# Nanobody substitutions against a DUF86 domain-containing protein

The target is a DUF86 domain-containing protein from Cyanobacteriota.

Target sequence: MITDRDRQSLVDIINSITLAGEYLQHKSQADFEQDPILQDAIIRRIEIVGEAAARLSETARNEMQAVSWKQIIGMRNIMIHQYDRVDLQLVWDTVTQAFPRLIQSLQPYL

Starting nanobody, numbered sequentially along the chain: QVQLQESGGGLVQAGGSLRLSCTTSGFTSNSFILSWFRQAPGEEREFVGAILRSGSFTDYADSVKGRFTISRDNAKNTFYLQMNSLKTEDTAVYYCARAKVPSFVLRDYVWGQGTQVTVSS

Predicted complex (target, then binder):
């Protein structure tokens, strides 16, 4: 059963994803790639998503099997612990394509 | 049309090794993630591991970490799963999967037909 703490983590995920999308509203990929402040803001939203996903109970993740939670948590680790440059194409694709699909899949559990 | 084909499965003794291949075709752009899953009889499909399109990051299920390695051959559009120190609980049909678009939702993935791996004691 999904607990109230798990639901709060889902809300945190949804809010951060929504905010990341708003930051990129009316921006091209070129705009994003030339704006370090925007990049930092987006990366912070992705970090919050990964942190919130990691807080979900095992029971909650098992009930939401349509979502690949390990990949979401692994994406956060790439953004935080890379010894190379941040992959800006990966960040762009995540926010513009993967996150909207994730929001849709999480709606039934809120 | 987008297709994935696994190969390299078979029968192996516990402690042995196998290398699975996943050949991809019909993808018109770089995929976000290529993943390996497995399914034992009567079980749900289980995540095994994934590799990002850049090859710069891999992730593995705890049950296979340290024993399995995913790699990519860009020239052949082929991904590999090297399985070492095999255990009987590794017996399953192994699938590769790749999303047509960037997604964390499994329904968006295209799946191969699967290849049987059987580990005998």
């Amino acid at each position: 059963m999904i607990t109230d703490r798990d639901r709060q983590s889902l809300v945190d995920i949804i809010n951060s994803i929504t905010l990341a999308g708003e930051y990129l509203q009316h921006k091209s990929q070129a705009d994003f790639e030339q704006d370090p402040i925007l990049q930092d803001a987006i990366i912070r939203r992705i970090e919050i998503v990964g942190e919130a996903a990691a807080r979900l109970s095992e029971t909650a993740r098992n009930e939401m099997q349509a979502v690949s939670w390990k990949q979401i948590i692994g994406m956060r680790n790439i953004m935080i612990h890379q010894y190379d440059r941040v992959d800006l194409q990966l960040v762009w694709d995540t926010v513009t394509q993967a996150f909207p699909r994730l929001i849709q899949s999480l709606q039934p559990y809120l | 049309q987008v297709q994935l084909q696994e190969s390299g499965g078979g029968l192996v003794q516990a402690g042995g090794s196998l290398r699975l291949s996943c050949t991809t075709s019909g993808f018109t752009s770089n995929s976000f993630i290529l993943s390996w899953f497995r399914q034992a009889p009567g079980e749900e499909r289980e995540f095994v591991g994934a590799i990002l399109r850049s090859g710069s990051f891999t992730d593995y299920a705890d049950s296979v970490k340290g024993r399995f390695t995913i790699s990519r051959d860009n020239a052949k559009n082929t991904f590999y799963l090297q399985m070492n120190s095999l255990k009987t609980e590794d017996t399953a049909v192994y699938y590769c999967a790749r999303a047509k678009v960037p997604s964390f939702v499994l329904r968006d993935y295209v799946w191969g037909q699967g290849t049987q791996v059987t580990v005998s004691s």

All structures and binding outcomes here are computed predictions, not measurements.

## The CDR3 loop

Trial 1. What happens when the starting binder takes S103Y and D108S? Its S103 only grazes target Q71, A98 and R101, and its D108 grazes R101.

Result: The variant is predicted to bind far more weakly, so the start remains the running best. No reliable bound structure emerges, and the effects of the two substitutions cannot be separated.

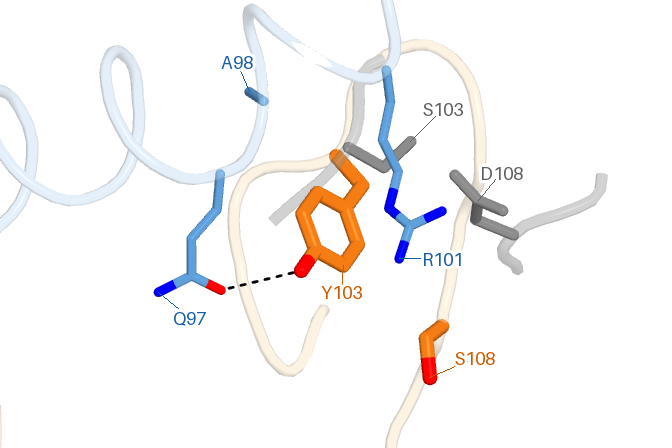
S103Y and D108S near target Q97, A98 and R101, with old side chains gray, new ones orange and target residues blue. Dashes in these pictures mark polar contacts in a single prediction; the text follows the consensus of the predictions, so the two can differ.

Trial 2. What does F104L do? Binder F104 nestles among target Q71, I72, M75, T94, A98 and F99, and shares a backbone hydrogen bond with target S68.

Result: This binder is predicted to bind much more weakly and cannot be placed with confidence. Leucine is also hydrophobic, but probably fills this largely nonpolar pocket less well than a broad aromatic ring.

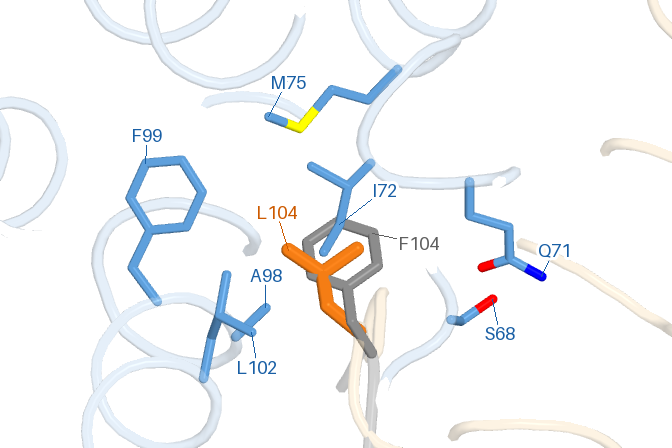
F104L among target Q71, I72, M75, A98 and F99.

Trial 3. How does D108G fare, given that binder D108 only brushes target R101?

Result: With glycine, the nanobody is predicted to bind far more weakly, in no dependable orientation. So slight a contact does not explain the loss. The aspartate may help hold CDR3 in shape.

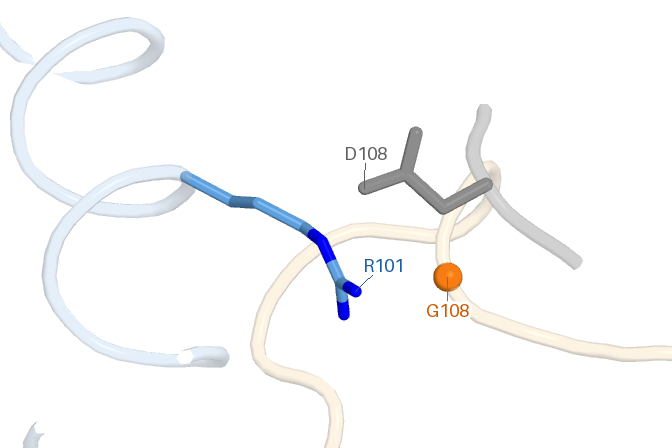
D108G beside target R101.

## CDR2 and CDR3 along the target helices

Trial 4. What follows from R53K in CDR2? Binder R53 rests against target Q89 and forms a salt bridge with target D93.

Result: The variant is predicted to bind about as tightly as the running best and is not kept. Lysine retains the positive charge but finds no lasting partner, which suggests that the salt bridge adds little overall.

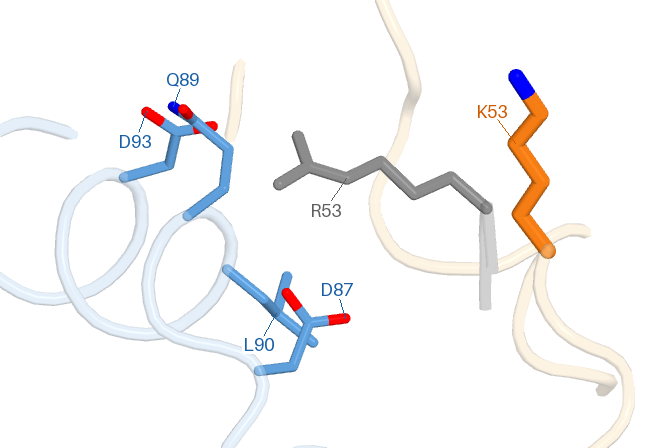
R53K near target Q89, L90 and D93.

Trial 5. What about P102N with L106H, both in CDR3? Binder P102 lies against target D93 and Q97, while binder L106 touches target A66 and shares a backbone hydrogen bond with it.

Result: Predicted binding is essentially unchanged, and neither substitution is carried forward. The binder shifts, and its N102 meets target L90, T94 and A98, hydrogen bonding to T94. Its H106 keeps the A66 backbone bond and adds hydrogen bonds to target S68 and the Q65 backbone. These gains may be offset by losses elsewhere, including the bond from binder S35 to target Q71.

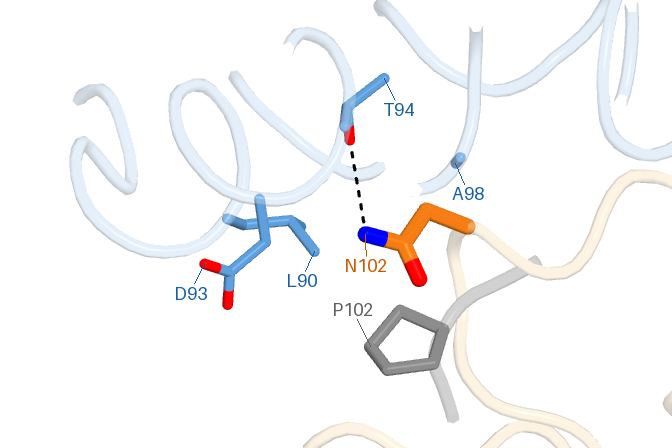
P102N near target L90, D93, T94 and A98, with the old binder laid onto the new pose.

Trial 6. What does R53S do, putting a short side chain where the binder's arginine reaches target Q89 and D93?

Result: The binder is predicted to bind about as tightly as before, and the running best stands. Serine makes no steady contact with the target. Together with R53K, this implies that neither length nor charge is essential here.

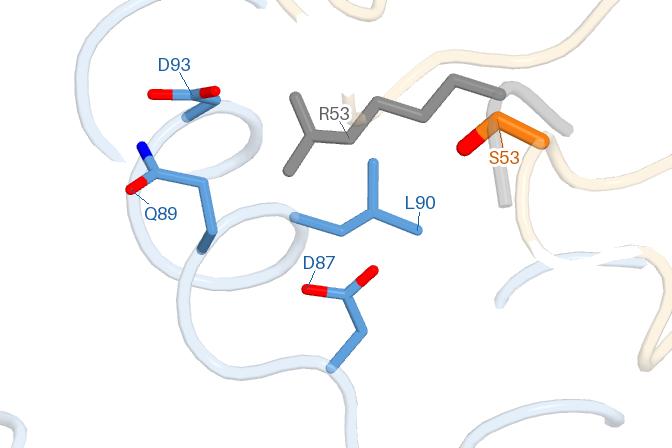
R53S near target Q89, L90 and D93.

Trial 7. How do P102K and V105Q fare together? In CDR3, the proline contacts target D93 and Q97, and the valine leans on target R101 and S105.

Result: The double variant is predicted to bind far more weakly and yields no trustworthy complex. Lysine might be repelled by target R101, or glutamine might lose valine's packing, but the trial isolates neither.

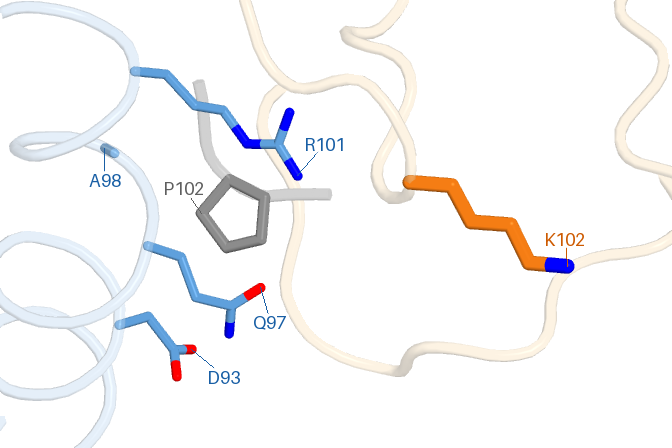
P102K near target D93, Q97 and R101, with the variant laid onto the earlier design's pose.

Trial 8. What comes of A50N with D108Q? Binder A50, in CDR2, lightly touches target Q71, as binder D108 does target R101.

Result: This nanobody is predicted to bind much more weakly, and its placement is uncertain. Serine, glycine and glutamine at 108 all accompany large losses, so removing the aspartate is a plausible cause. The effect of A50N alone is unknown.

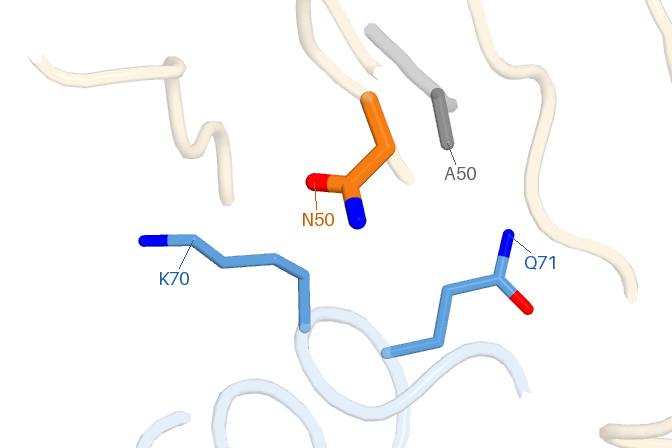
A50N beside target K70 and Q71.

Trial 9. What is the effect of F57M in CDR2, where the binder's ring lies over target G74 and I78?

Result: Predicted binding stays about level, and the substitution is not kept. Methionine contacts target N77 and I78, so a flexible nonpolar chain can apparently stand in for the ring.

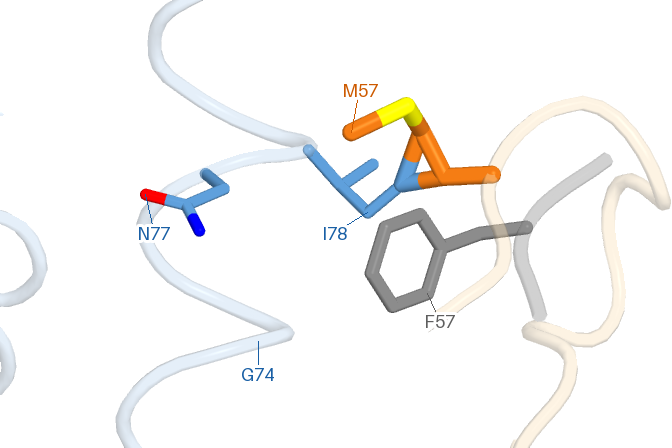
F57M against target G74, N77 and I78.

Trial 10. What does G55T do to CDR2, where binder G55 has no stable contact with the target?

Result: The variant is predicted to bind more tightly and becomes the running best. The threonine only skims target R85. Binder S31, however, gains contact with target Q89 and hydrogen bonds to target D87 and the L90 backbone, while binder F32 and I33 lose packing. The benefit may be indirect, with a less flexible CDR2 changing how neighboring CDR1 sits.

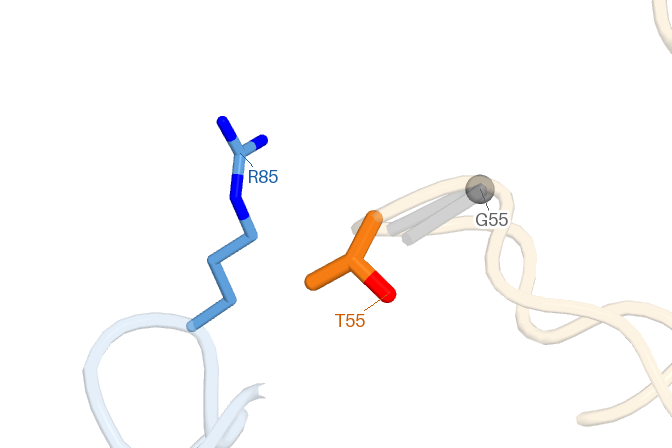
G55T near target R85, with the old binder laid onto the new pose.

## CDR3 beside target S68 and Q71

Trial 11. With G55T in place, how does Y109T fare? Binder Y109 both lies against target Q71 and hydrogen bonds to it.

Result: The design is predicted to bind far more weakly than the running best, with no reliable arrangement on the target. Threonine keeps a hydroxyl group but probably lacks the reach and flat surface of tyrosine.

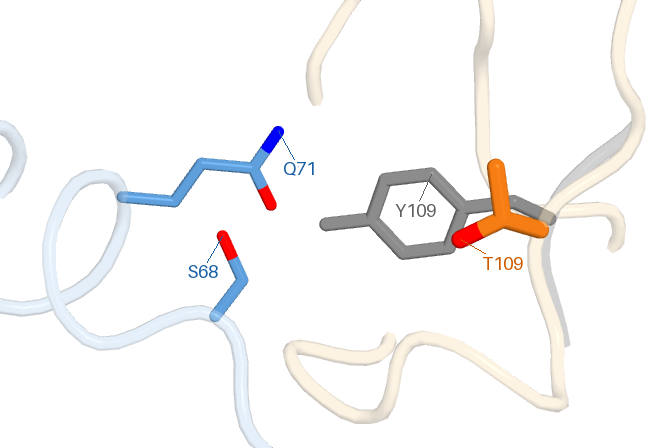
Y109T near target S68 and Q71.

Trial 12. What happens with L106D? In the running best, binder L106 touches target S68 and shares a backbone hydrogen bond with target A66.

Result: This variant is predicted to bind far more tightly, and L106D joins G55T in the running best. Aspartate keeps the backbone bond and adds a hydrogen bond to S68. Elsewhere, binder I33 gains packing with target M75 and I78, and binder D59 with target N77, while binder D108 loses a salt bridge to target R101 present in the previous running best. An acidic side chain plausibly suits this target loop, with its serine hydroxyl, better than leucine does, though the distant changes may also contribute.

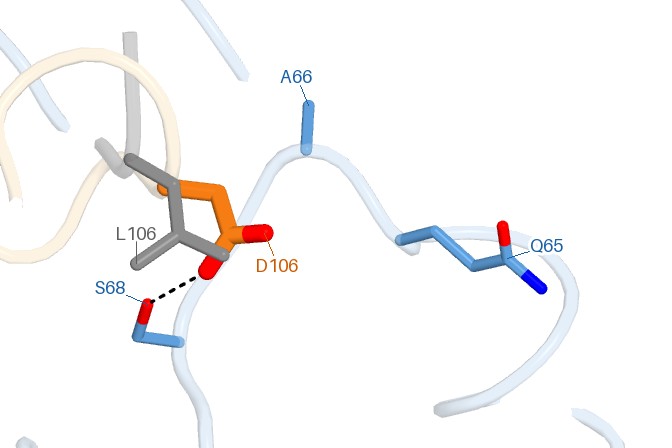
L106D beside target Q65, A66 and S68.

Trial 13. What does F104V do? Binder F104 still occupies the pocket lined by target Q71, I72, M75, T94, A98 and F99, with its backbone bonded to target S68.

Result: With valine, the binder is predicted to bind much more weakly and has no convincing docked position. As with leucine, a smaller aliphatic side chain probably leaves the pocket underfilled.

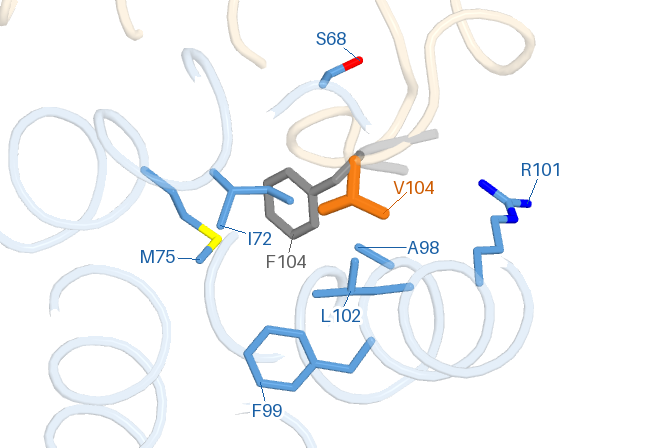
F104V among target I72, M75, A98 and F99.

Trial 14. How does D106E compare? Binder D106 hydrogen bonds to target S68 and, backbone to backbone, to target A66.

Result: The two designs are predicted to bind about equally tightly, so aspartate stays. Glutamate preserves both bonds and also rests against A66 and S68, suggesting that acidic character matters more than exact length.

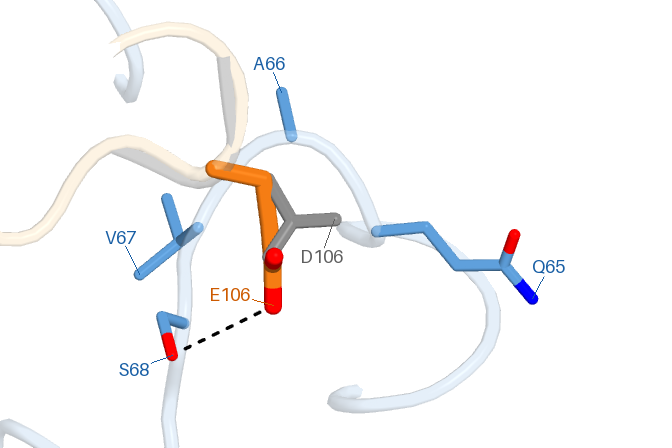
D106E beside target Q65, A66, V67 and S68.

## The surface around target Q71 and I78

Trial 15. What follows from S35F with S54I? Binder S35, in CDR1, hydrogen bonds to target Q71, and binder S54, in CDR2, to target D87.

Result: The variant is predicted to bind far more weakly, without a well-defined complex. Isoleucine cannot offer a side-chain hydrogen bond to the charged D87, which may be costly, but this trial cannot assign the loss to either substitution.

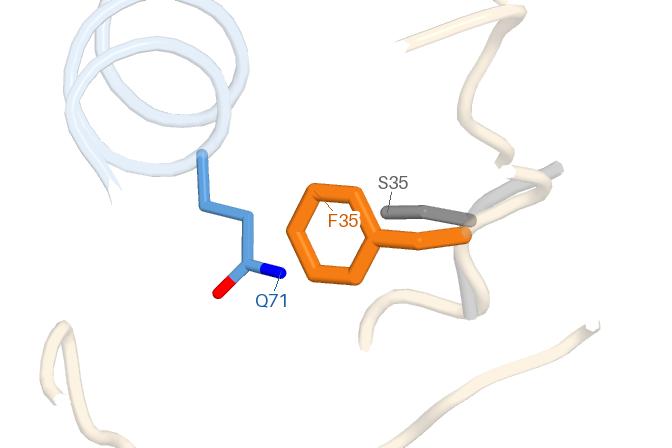
S35F beside target Q71.

Trial 16. What do P102L and Y109D do together? Binder P102 contacts target D93 and Q97, and its backbone hydrogen bonds to target A98 and R101. Binder Y109 lies against target Q71.

Result: This binder is predicted to bind much more weakly. It shifts so that its L102 meets target Q71, M75 and L90, while its D109 has no lasting contact. Losing the tyrosine could be enough, judging by Y109T, although the leucine may share responsibility.

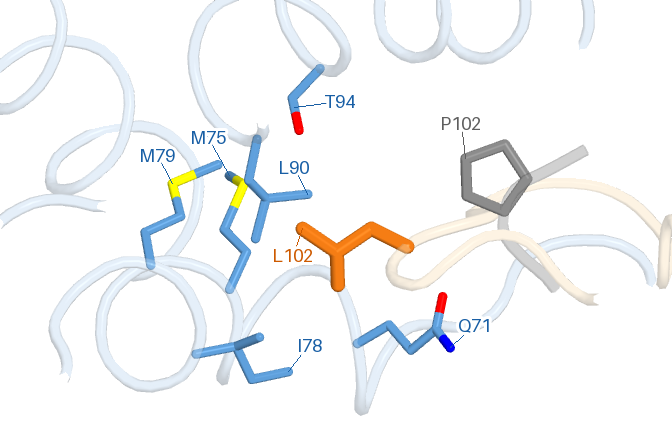
P102L near target Q71, M75 and L90, with the old binder laid onto the new pose.

Trial 17. How does S35L with F57L fare? Binder S35 hydrogen bonds to target Q71, and binder F57 now sits against target I78, H81 and Q82.

Result: With both leucines, the nanobody is predicted to bind far more weakly. It cannot be positioned reliably, so there are no contacts to show which substitution matters or why.

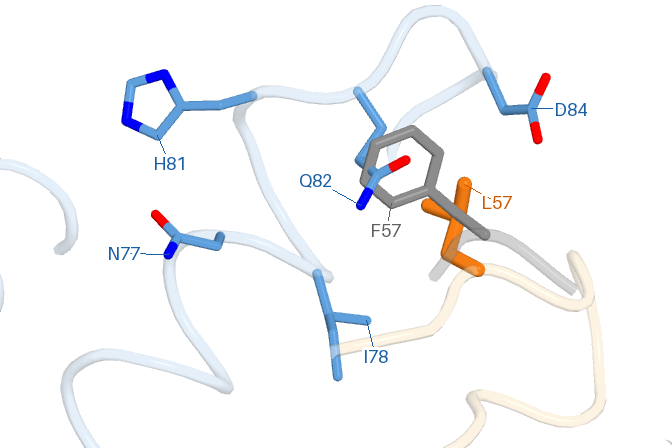
F57L near target I78, H81 and Q82.

Trial 18. What is the effect of Y109N, which replaces the binder ring resting on target Q71?

Result: The variant is predicted to bind much more weakly, with no clear binding position. Threonine, aspartate and asparagine all accompany large losses here, suggesting that a short polar side chain cannot replace the ring.

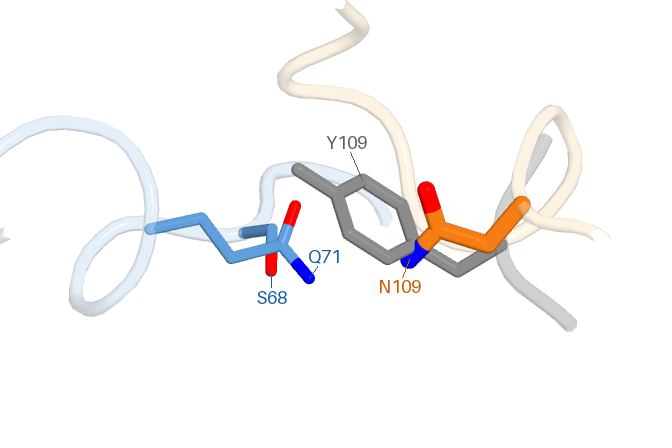
Y109N near target S68 and Q71.

Trial 19. What comes of S35F with F57T? The binder's serine hydrogen bonds to target Q71, and its F57 contacts target I78, H81 and Q82.

Result: The design is predicted to bind more tightly, and both substitutions enter the running best. Binder F35 lies against Q71, while T57 keeps the contacts with I78, H81 and Q82. Binder D106 now bonds to target S68 through its backbone instead of its side chain. The new ring may cover Q71 better, but neither substitution can be credited alone. Since S35F is tolerated here, the loss in trial 15 probably reflects S54I or that particular pairing.

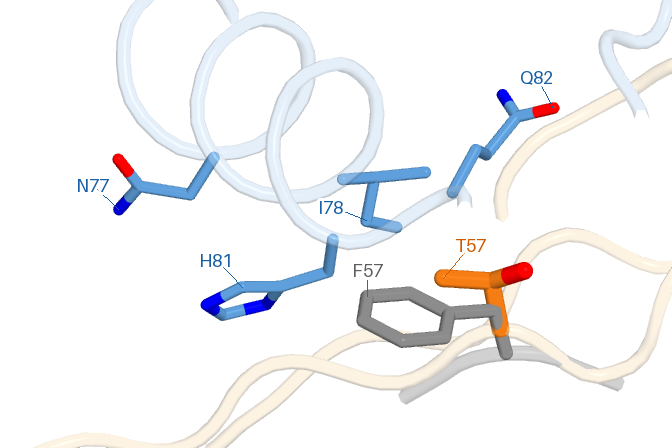
F57T near target N77, I78, H81 and Q82.

## The whole interface

The overall best design carries S35F, G55T, F57T and L106D. It is predicted to bind far more tightly than the start, and its interface is modelled with confidence.

Its sequence: QVQLQESGGGLVQAGGSLRLSCTTSGFTSNSFILFWFRQAPGEEREFVGAILRSTSTTDYADSVKGRFTISRDNAKNTFYLQMNSLKTEDTAVYYCARAKVPSFVDRDYVWGQGTQVTVSS

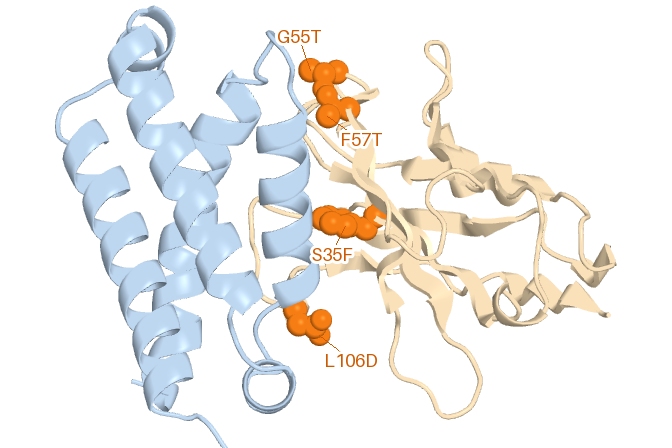
The whole final complex, with the target pale blue, the binder pale orange and side chains that differ from the start as orange spheres.

In CDR3, the predictions favor aromatic side chains at two binder positions: F104 in the pocket around target I72, M75, A98 and F99, and Y109 against target S68 and Q71. They also favor aspartate or glutamate at binder 106, whose backbone pairs with target A66, and keeping binder D108, although its contacts do not reveal why.

In CDR1 and CDR2, the favored binder has threonine at 55 and combines F35 against target Q71 with T57 against target I78, H81 and Q82. Its nonpolar I33 and L52 cover target I78 and L90, while its small, polar S31 and S54 hydrogen bond to target D87, though none of these four is tested alone. Binder position 53 tolerates lysine or serine.

The predictions argue against smaller aliphatic residues at binder 104, short polar residues at 109 and replacing D108. They also disfavor P102K with V105Q, S35F with S54I, and S35L with F57L, each judged only as a pair.